# Nanobody replacements at the surface of Immunity protein 10

The target was Immunity protein 10 from Pseudomonas.

Target sequence: MDNKFTAICFNSSREEDALIVGFADSHDEPSEFIILQRSDEIDDQDEDLGQDTYYVEVGSPGVAGYGGLKKVEIFVDKVVFSFVEAYGWVQSLNSVQVNISSSVVESEEIFLALNDVFMGEVTLLRY

Starting nanobody, numbered sequentially along the chain: QVQLVESGGGLVRPGGSLRLSCAASGSTVILSLMGWYRQAPGKQRELVARITVGGQPSYADSVKGRFTISRDNAKNAVYLQMNSLKPEDTAVYYCNAVTFEDEPTFYWGQGTQVTVSS

Predicted starting complex, target first:
Amino acid sequence: MDNKFTAICFNSSREEDALIVGFADSHDEPSEFIILQRSDEIDDQDEDLGQDTYYVEVGSPGVAGYGGLKKVEIFVDKVVFSFVEAYGWVQSLNSVQVNISSSVVESEEIFLALNDVFMGEVTLLRY
Amino acid sequence: QVQLVESGGGLVRPGGSLRLSCAASGSTVILSLMGWYRQAPGKQRELVARITVGGQPSYADSVKGRFTISRDNAKNAVYLQMNSLKPEDTAVYYCNAVTFEDEPTFYWGQGTQVTVSS
């Protein structure tokens, strides 16, 4: 399954002990979105449970979990999230393409935010 | 400015039910995405359920079929009906809201304790 939507908003913020990055198709009534998170504080239990990595939530088809991204490609007017085939929580989702105008956010800002979330764990390419 | 207040937590036996409520104050706008996270001692906060302003829900695999999220847009409130509770559901449950307006922000409540124990 390959999902595609147009985002009109982008958010990168630090809430308490977590970095949160989000793309959404609406300011007021989002129906399509992708949210990525990474906790700043990781304890020994988190490492034992495989929760010492980034977390992803995809609004359609409505799935979420830790890890699962193969690569992310950042273009001037879109970002493509490619998932590991048959990864647990990902199920049949192959990719999410987020069309987003440079008038909403510059590709460099997207790169910096995602780089902080992924911390080198996901192939992150900028074109 | 926006404050989220949870209620409805408590102690319940395995197999029991609880209904969590969360109300937003200090906002005249309907919050975009609302949801519930939970955090057990020594664990990271994890997403339990999310609901869009249009009412489309999503759930963590561990709670599908047992939990139901709903919202009342007129009250800026979100609810979590938790059925068939298990000891593994023991955690502090946090209300969350996300908005993507001019100052995109993630809002968190103070949490409400849910304890499932025989």

All structures and statements about binding here come from computation, not experiment.

## 1. E101G/T105P

E101G/T105P, both in CDR3, was predicted to leave binding about the same. Glycine removed an acid that sat close to the target's acidic D28, and its backbone hydrogen-bonded to target N11. P105 rested against target S13, whereas threonine had only grazed N11 and E15. These plausible gains brought no net benefit, and the starting design remained the current lead.

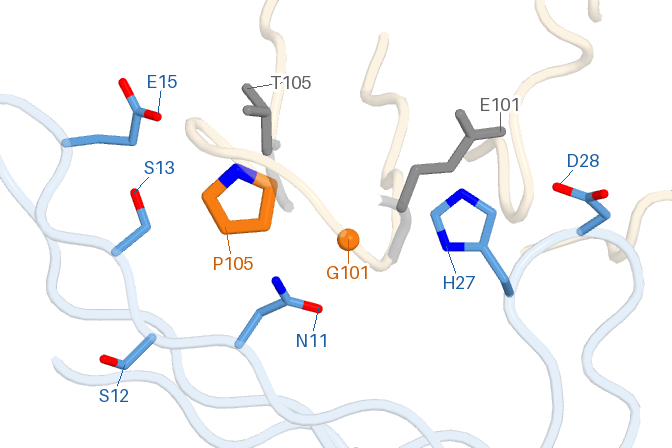
T105P and E101G near target N11, S13 and D28, with old side chains gray, new ones orange and target residues blue. Only one of the repeated predictions is pictured each time, with dashes for its possible hydrogen bonds; the discussion ignores those that don't recur across predictions.

## 2. L33Y/T52I

L33Y/T52I was predicted to weaken binding greatly. L33 in CDR1 had packed against target P30 and F33, while T52 in CDR2 only brushed P30 and S31. The variant could not be placed confidently on the target. Tyrosine may have been too bulky for the leucine's space, although the replacements were not tested separately.

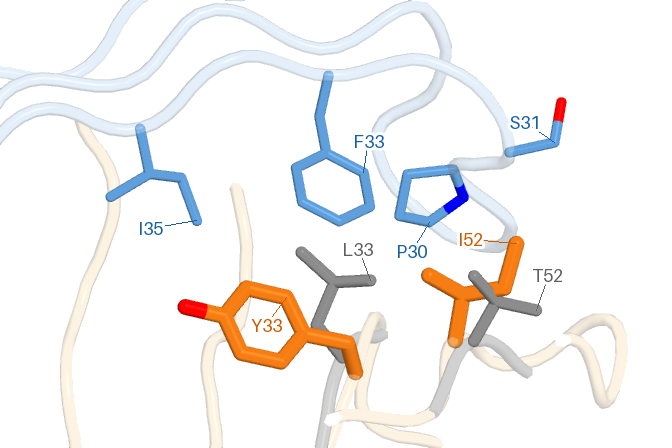
L33Y and T52I, overlaid on the earlier pose, near target P30, S31 and F33.

## 3. S32I/R50N

S32I/R50N underperformed badly in silico, with no reliable binding geometry. S32 in CDR1 had hydrogen-bonded to the target's H27 backbone and packed on P30, and R50 in CDR2 had formed a salt bridge with target E57. Isoleucine has no hydroxyl and asparagine no charge, so either loss could have been responsible.

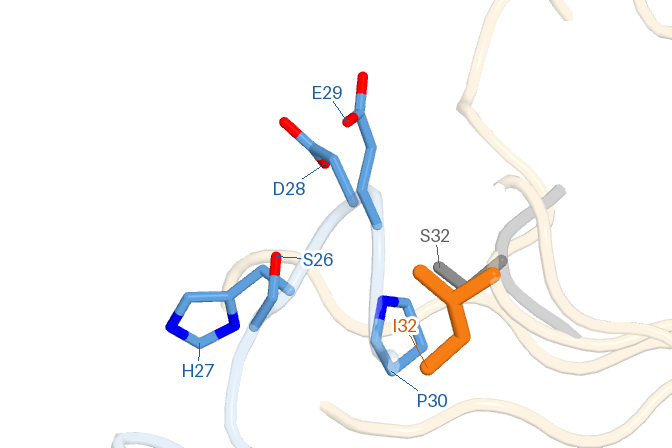
S32I, overlaid on the earlier pose, beside target H27, D28 and P30.

## 4. Q56G/E101S

Q56G/E101S was predicted to improve binding and became the current lead. Q56 in CDR2 had scarcely reached target S31, and glycine made no lasting contact. S101 lightly touched target N11 and removed the like-charge pairing with D28. Relief of repulsion may have helped, but E101G had removed the same charge without net gain, so that could not be the whole explanation.

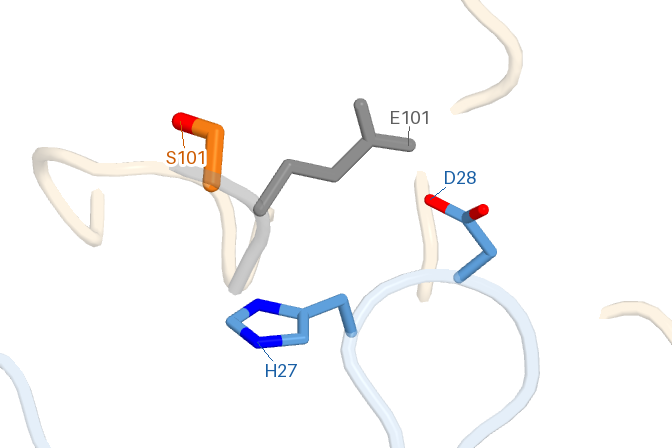
E101S near target H27 and D28.

## 5. L33W/R50N/T52M/V53N

By the score, L33W/R50N/T52M/V53N was far inferior. It enlarged the residue lying against target P30 and F33, removed the charge paired with E57, lengthened T52 beside P30, and made V53 polar where it had packed on E29. No trustworthy pose emerged, and the damage could not be assigned to one replacement.

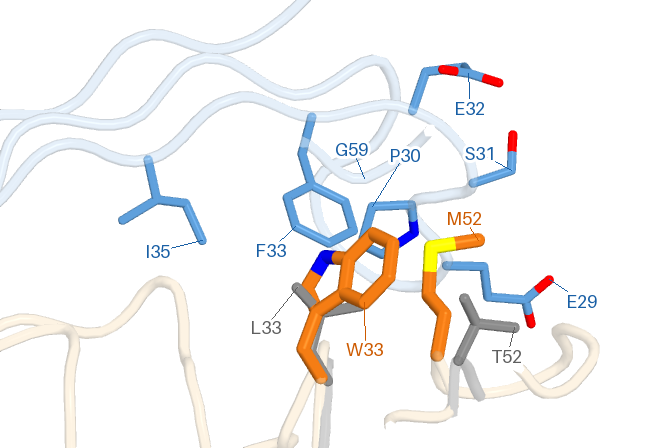
L33W and T52M, overlaid on the earlier pose, near target P30, S31 and F33.

## 6. S32G/F106D

S32G/F106D was predicted to diminish binding sharply, and its placement was uncertain. Glycine lacked the hydroxyl that had reached the target's H27 backbone. In CDR3, F106 had covered target I20, I35 and Q37. Aspartate probably suited that site poorly, putting a negative charge beside two isoleucines and near target E57.

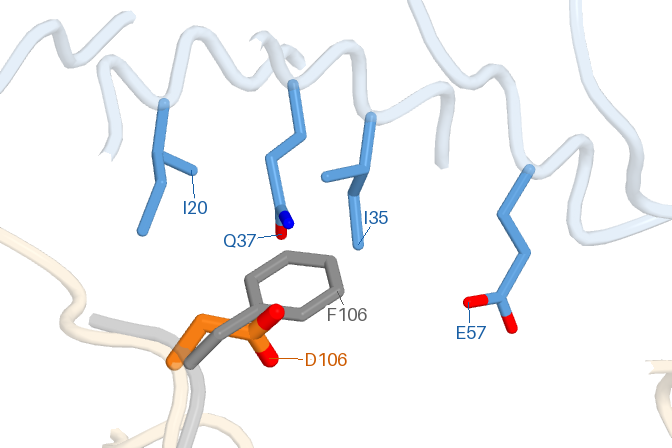
F106D, overlaid on the earlier pose, among target I20, I35, Q37 and E57.

## 7. S32N/V53I

S32N/V53I was predicted to impair binding. N32 kept the packing on target P30 and hydrogen-bonded to the backbones of both H27 and D28, while I53 lay against E29 as valine had. The contacts did not explain the decline, and an added hydrogen bond evidently did not guarantee a gain.

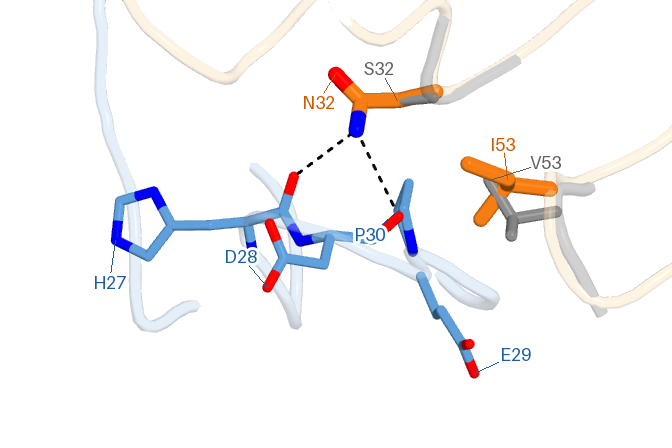
S32N and V53I beside target H27, D28, E29 and P30.

## 8. S32T/D102F

S32T/D102F underperformed the current lead in silico. Threonine packed on target D28 and P30 but lost serine's hydrogen bond to H27, perhaps because its methyl group reoriented the hydroxyl. In CDR3, D102 had only skimmed target N11, and F102 bonded to it through the backbone. Framework L47 also gained contact with target V63, but these additions did not compensate.

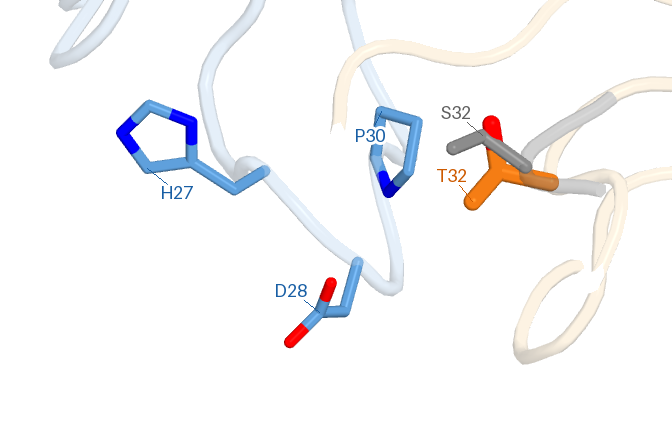
S32T beside target H27, D28 and P30.

## 9. F100W/P104L/T105R/F106Y

F100W/P104L/T105R/F106Y, all in CDR3, was predicted to boost binding greatly and became the current lead. W100 retained phenylalanine's packing on target C9, G22, A24 and I35 and added F23, while giving up H27 and P30. P104 had hardly touched the target, but L104 packed on N11, I20, V21 and I35 and made a backbone hydrogen bond to S13. Unlike proline, leucine has a backbone NH and a side chain that can reach outward.

R105 settled against target E15, which threonine had only grazed. Y106 kept the ring's contacts with I35 and Q37, left I20, and hydrogen-bonded to E57. Elsewhere, binder S32 switched its bond from the target's H27 backbone to D28, Q44 bonded to the G50 backbone, and V98 lost contact with I35. Fuller coverage of the target's strands, with polar partners for its acids, probably drove the gain, though no replacement could be credited alone.

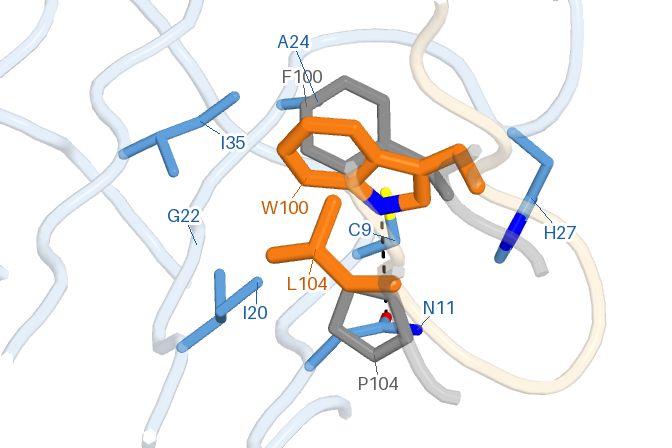
F100W and P104L against target C9, N11, I20, G22, A24 and I35.

## 10. R50N/S101Q

R50N/S101Q was predicted to weaken binding severely and gave no dependable pose. S101 had no persistent target contact in the current lead, so suspicion fell mainly on losing R50's salt bridge to target E57. Asparagine is both neutral and much shorter than arginine. An effect of glutamine on CDR3 could not be excluded.

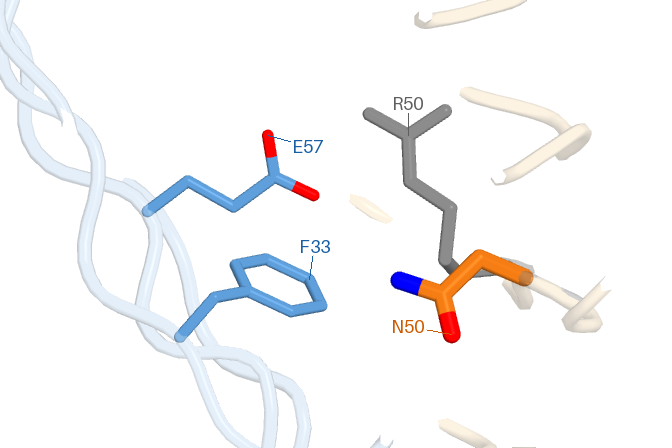
R50N near target F33 and E57.

## 11. D102G/Y106R

D102G/Y106R was inferior by the score. G102 grazed target N11 as aspartate had. R106 formed a salt bridge with target E57, hydrogen-bonded to Q37 and, through its backbone, to E15, and packed on I20. However, both position 106 and L104 lost contact with target I35, although binder V98 regained it. The aromatic packing may have been worth more than the new polar contacts, or glycine may have loosened the loop.

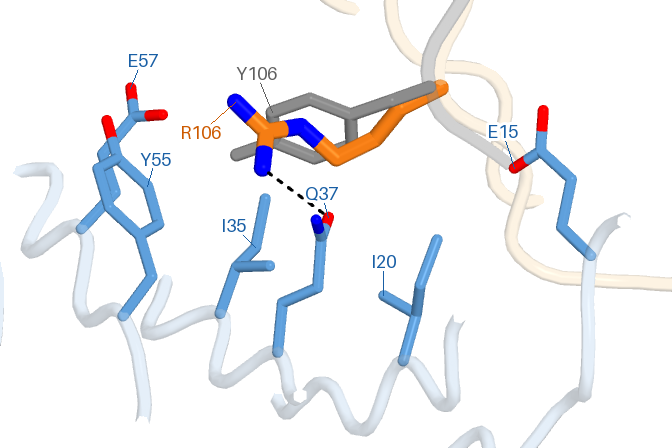
Y106R among target E15, I20, I35, Q37 and E57.

## 12. V53A/S58G

V53A/S58G was predicted to diminish binding. Alanine still met target E29, but offered less surface. In CDR2, S58 had brushed target P61 and G62, and glycine brushed only G62. Thinner packing or a more flexible backbone could have accounted for the decline.

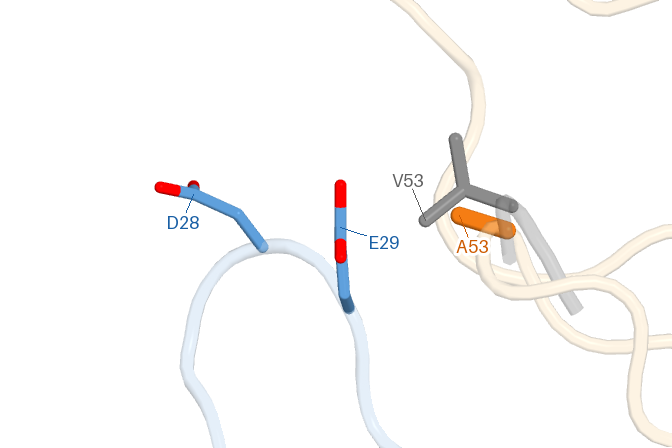
V53A beside target D28 and E29.

## 13. S32R/V53S

In silico, S32R/V53S underperformed by a wide margin. R32 formed a salt bridge with target E29 but gave up serine's bond to the D28 backbone and its packing on P30. S53 stayed against E29 with a smaller, polar side chain. Charge pairing with this loop apparently could not replace the original close fit.

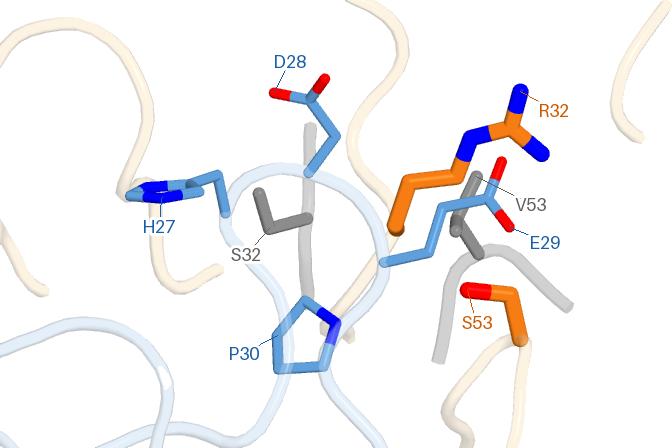
S32R and V53S beside target D28, E29 and P30.

## 14. T52L/W100F/E103G/Y106F

T52L/W100F/E103G/Y106F was predicted to impair binding heavily, leaving the pose unresolved. It shrank the ring lying on target C9, G22, F23, A24 and I35, and removed the hydroxyl bonded to E57. T52 had only lightly touched target P30 and S31, and E103 likewise N11 and S13. Both phenylalanines had been tolerated in the starting design, so the remodelled CDR3 may have needed different rings, or the other replacements did the harm.

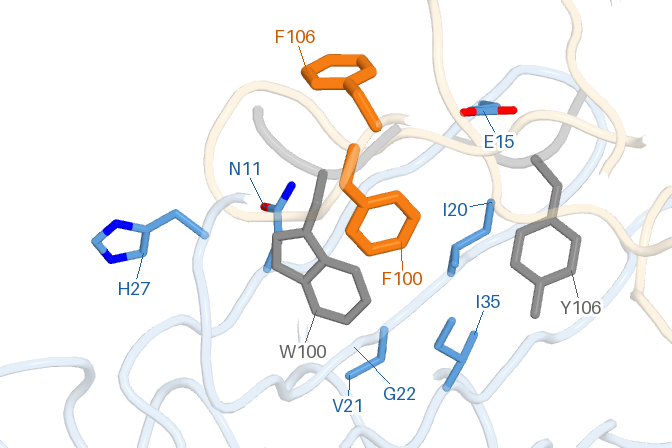
W100F and Y106F near target N11, I20, G22 and I35.

## 15. L33M/S58P

L33M/S58P was predicted to weaken binding. Methionine preserved leucine's contacts with target P30 and F33, proline packed on G62 where serine had been marginal, and framework Q39 gained a hydrogen bond to target Q51. Binder S32, however, lost its packing on P30. That small disturbance, or proline's constraint on the backbone, may have outweighed the gains.

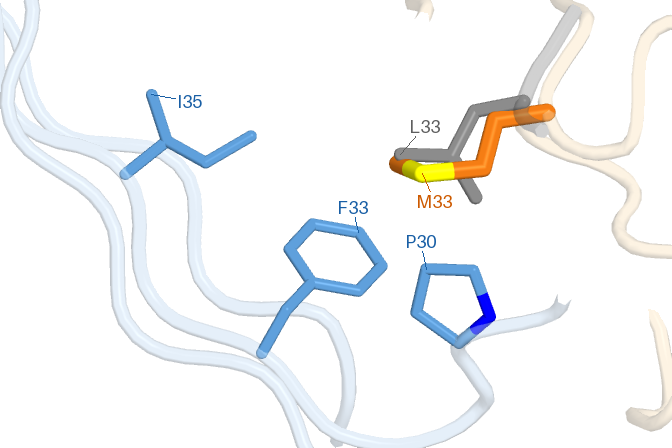
L33M near target P30, F33 and I35.

## 16. R50E/E103Y/R105K/Y106H

R50E/E103Y/R105K/Y106H was markedly inferior by the score and lacked a credible pose. R50E turned the salt-bridge partner of target E57 into a like charge, the most obvious liability. Y106H also shortened the residue spanning I35, Q37 and E57, R105K altered the base against E15, and E103Y put a ring at a lightly engaged position near N11 and S13.

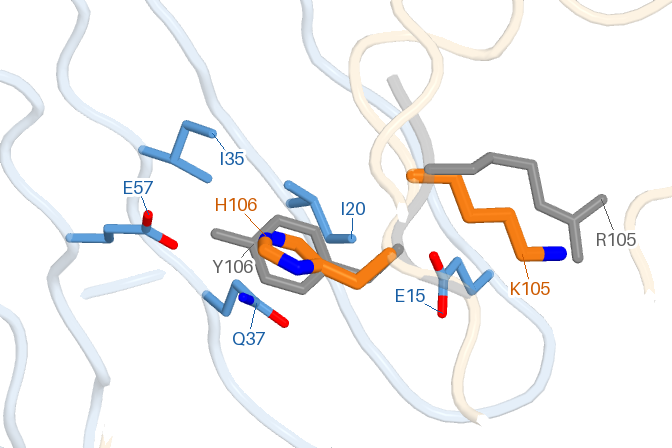
Y106H and R105K, overlaid on the earlier pose, near target E15, I35, Q37 and E57.

## 17. W100L/Y106F

W100L/Y106F was predicted to diminish binding drastically, with no convincing placement. Leucine could hardly match the indole's broad coverage of target C9, G22, F23, A24 and I35, and phenylalanine could not hydrogen-bond to E57. With only these positions changed, at least one of W100 and Y106 appeared important.

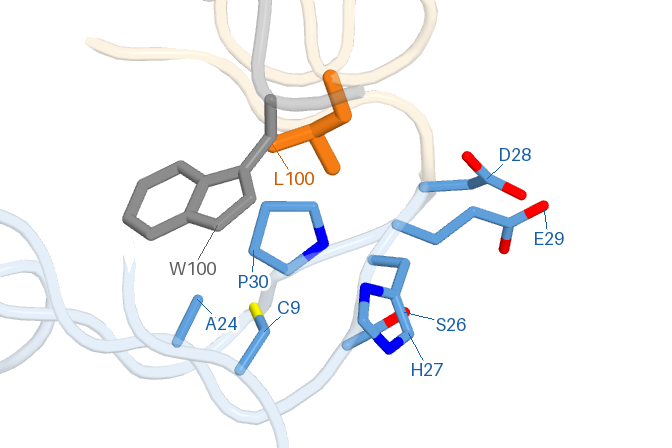
W100L, overlaid on the earlier pose, near target C9, A24 and H27.

## 18. V53F/G54S

V53F/G54S, both in CDR2, outperformed the current lead in silico and replaced it. F53 packed on target E29 as valine had, position 54 made no sustained contact before or after, and binder Q44 lost its bond to the target's G50 backbone. The contacts offered no clear explanation, though the ring may have covered more of E29, or serine may have steadied the loop.

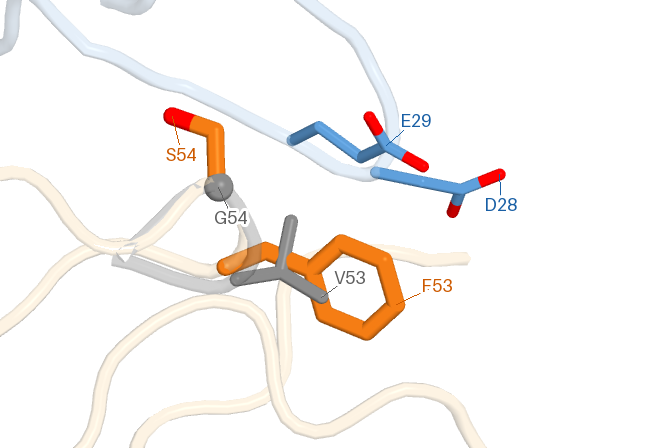
V53F and G54S near target D28 and E29.

## What the predictions favored

The best design combined variants 4, 9 and 18, carrying V53F/G54S/Q56G/F100W/E101S/P104L/T105R/F106Y. It was predicted to bind far better than the start, with a confidently modelled interface.

Final nanobody: QVQLVESGGGLVRPGGSLRLSCAASGSTVILSLMGWYRQAPGKQRELVARITFSGGPSYADSVKGRFTISRDNAKNAVYLQMNSLKPEDTAVYYCNAVTWSDELRYYWGQGTQVTVSS

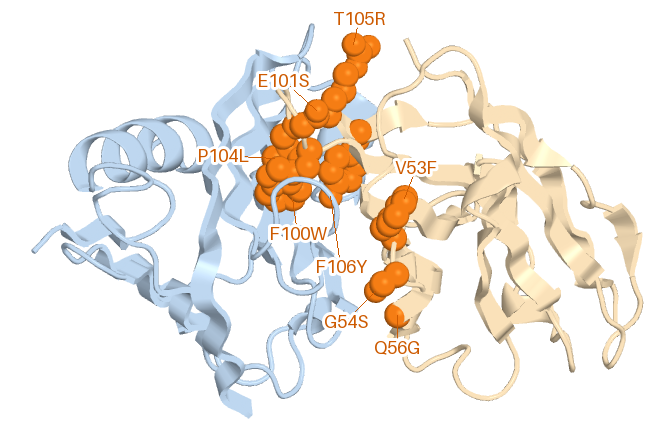
The final complex, with the target pale blue, the binder pale orange and side chains differing from the start as orange spheres.

The predictions favored broad hydrophobic coverage of the target's strands by CDR3. That meant tryptophan at 100 over C9, G22, A24, F33 and I35, with a hydrogen bond to N11, leucine at 104 against I20 and V21, and tyrosine at 106 over I35 and Q37. They also favored partners for the target's acids. R50, Y106 and framework Y37 converged on E57, while R105 formed a salt bridge with E15, although binder E103 remained close to that acid.

Along the target's H27–P30 loop and the nearby F33, the preferred residues were a small hydroxyl-bearing serine at 32, leucine at 33 and phenylalanine at 53. Framework Q44 and R45 met target Q51, and L47 covered E57 and A64.

With the caveat that replacements always came in groups, the predictions argued against removing the positive charge at 50, replacing S32, putting aromatic bulk at 33, shrinking 53 or 100, and trading the ring at 106 for a charged side chain. Extra hydrogen bonds and salt bridges did not pay when existing packing was lost.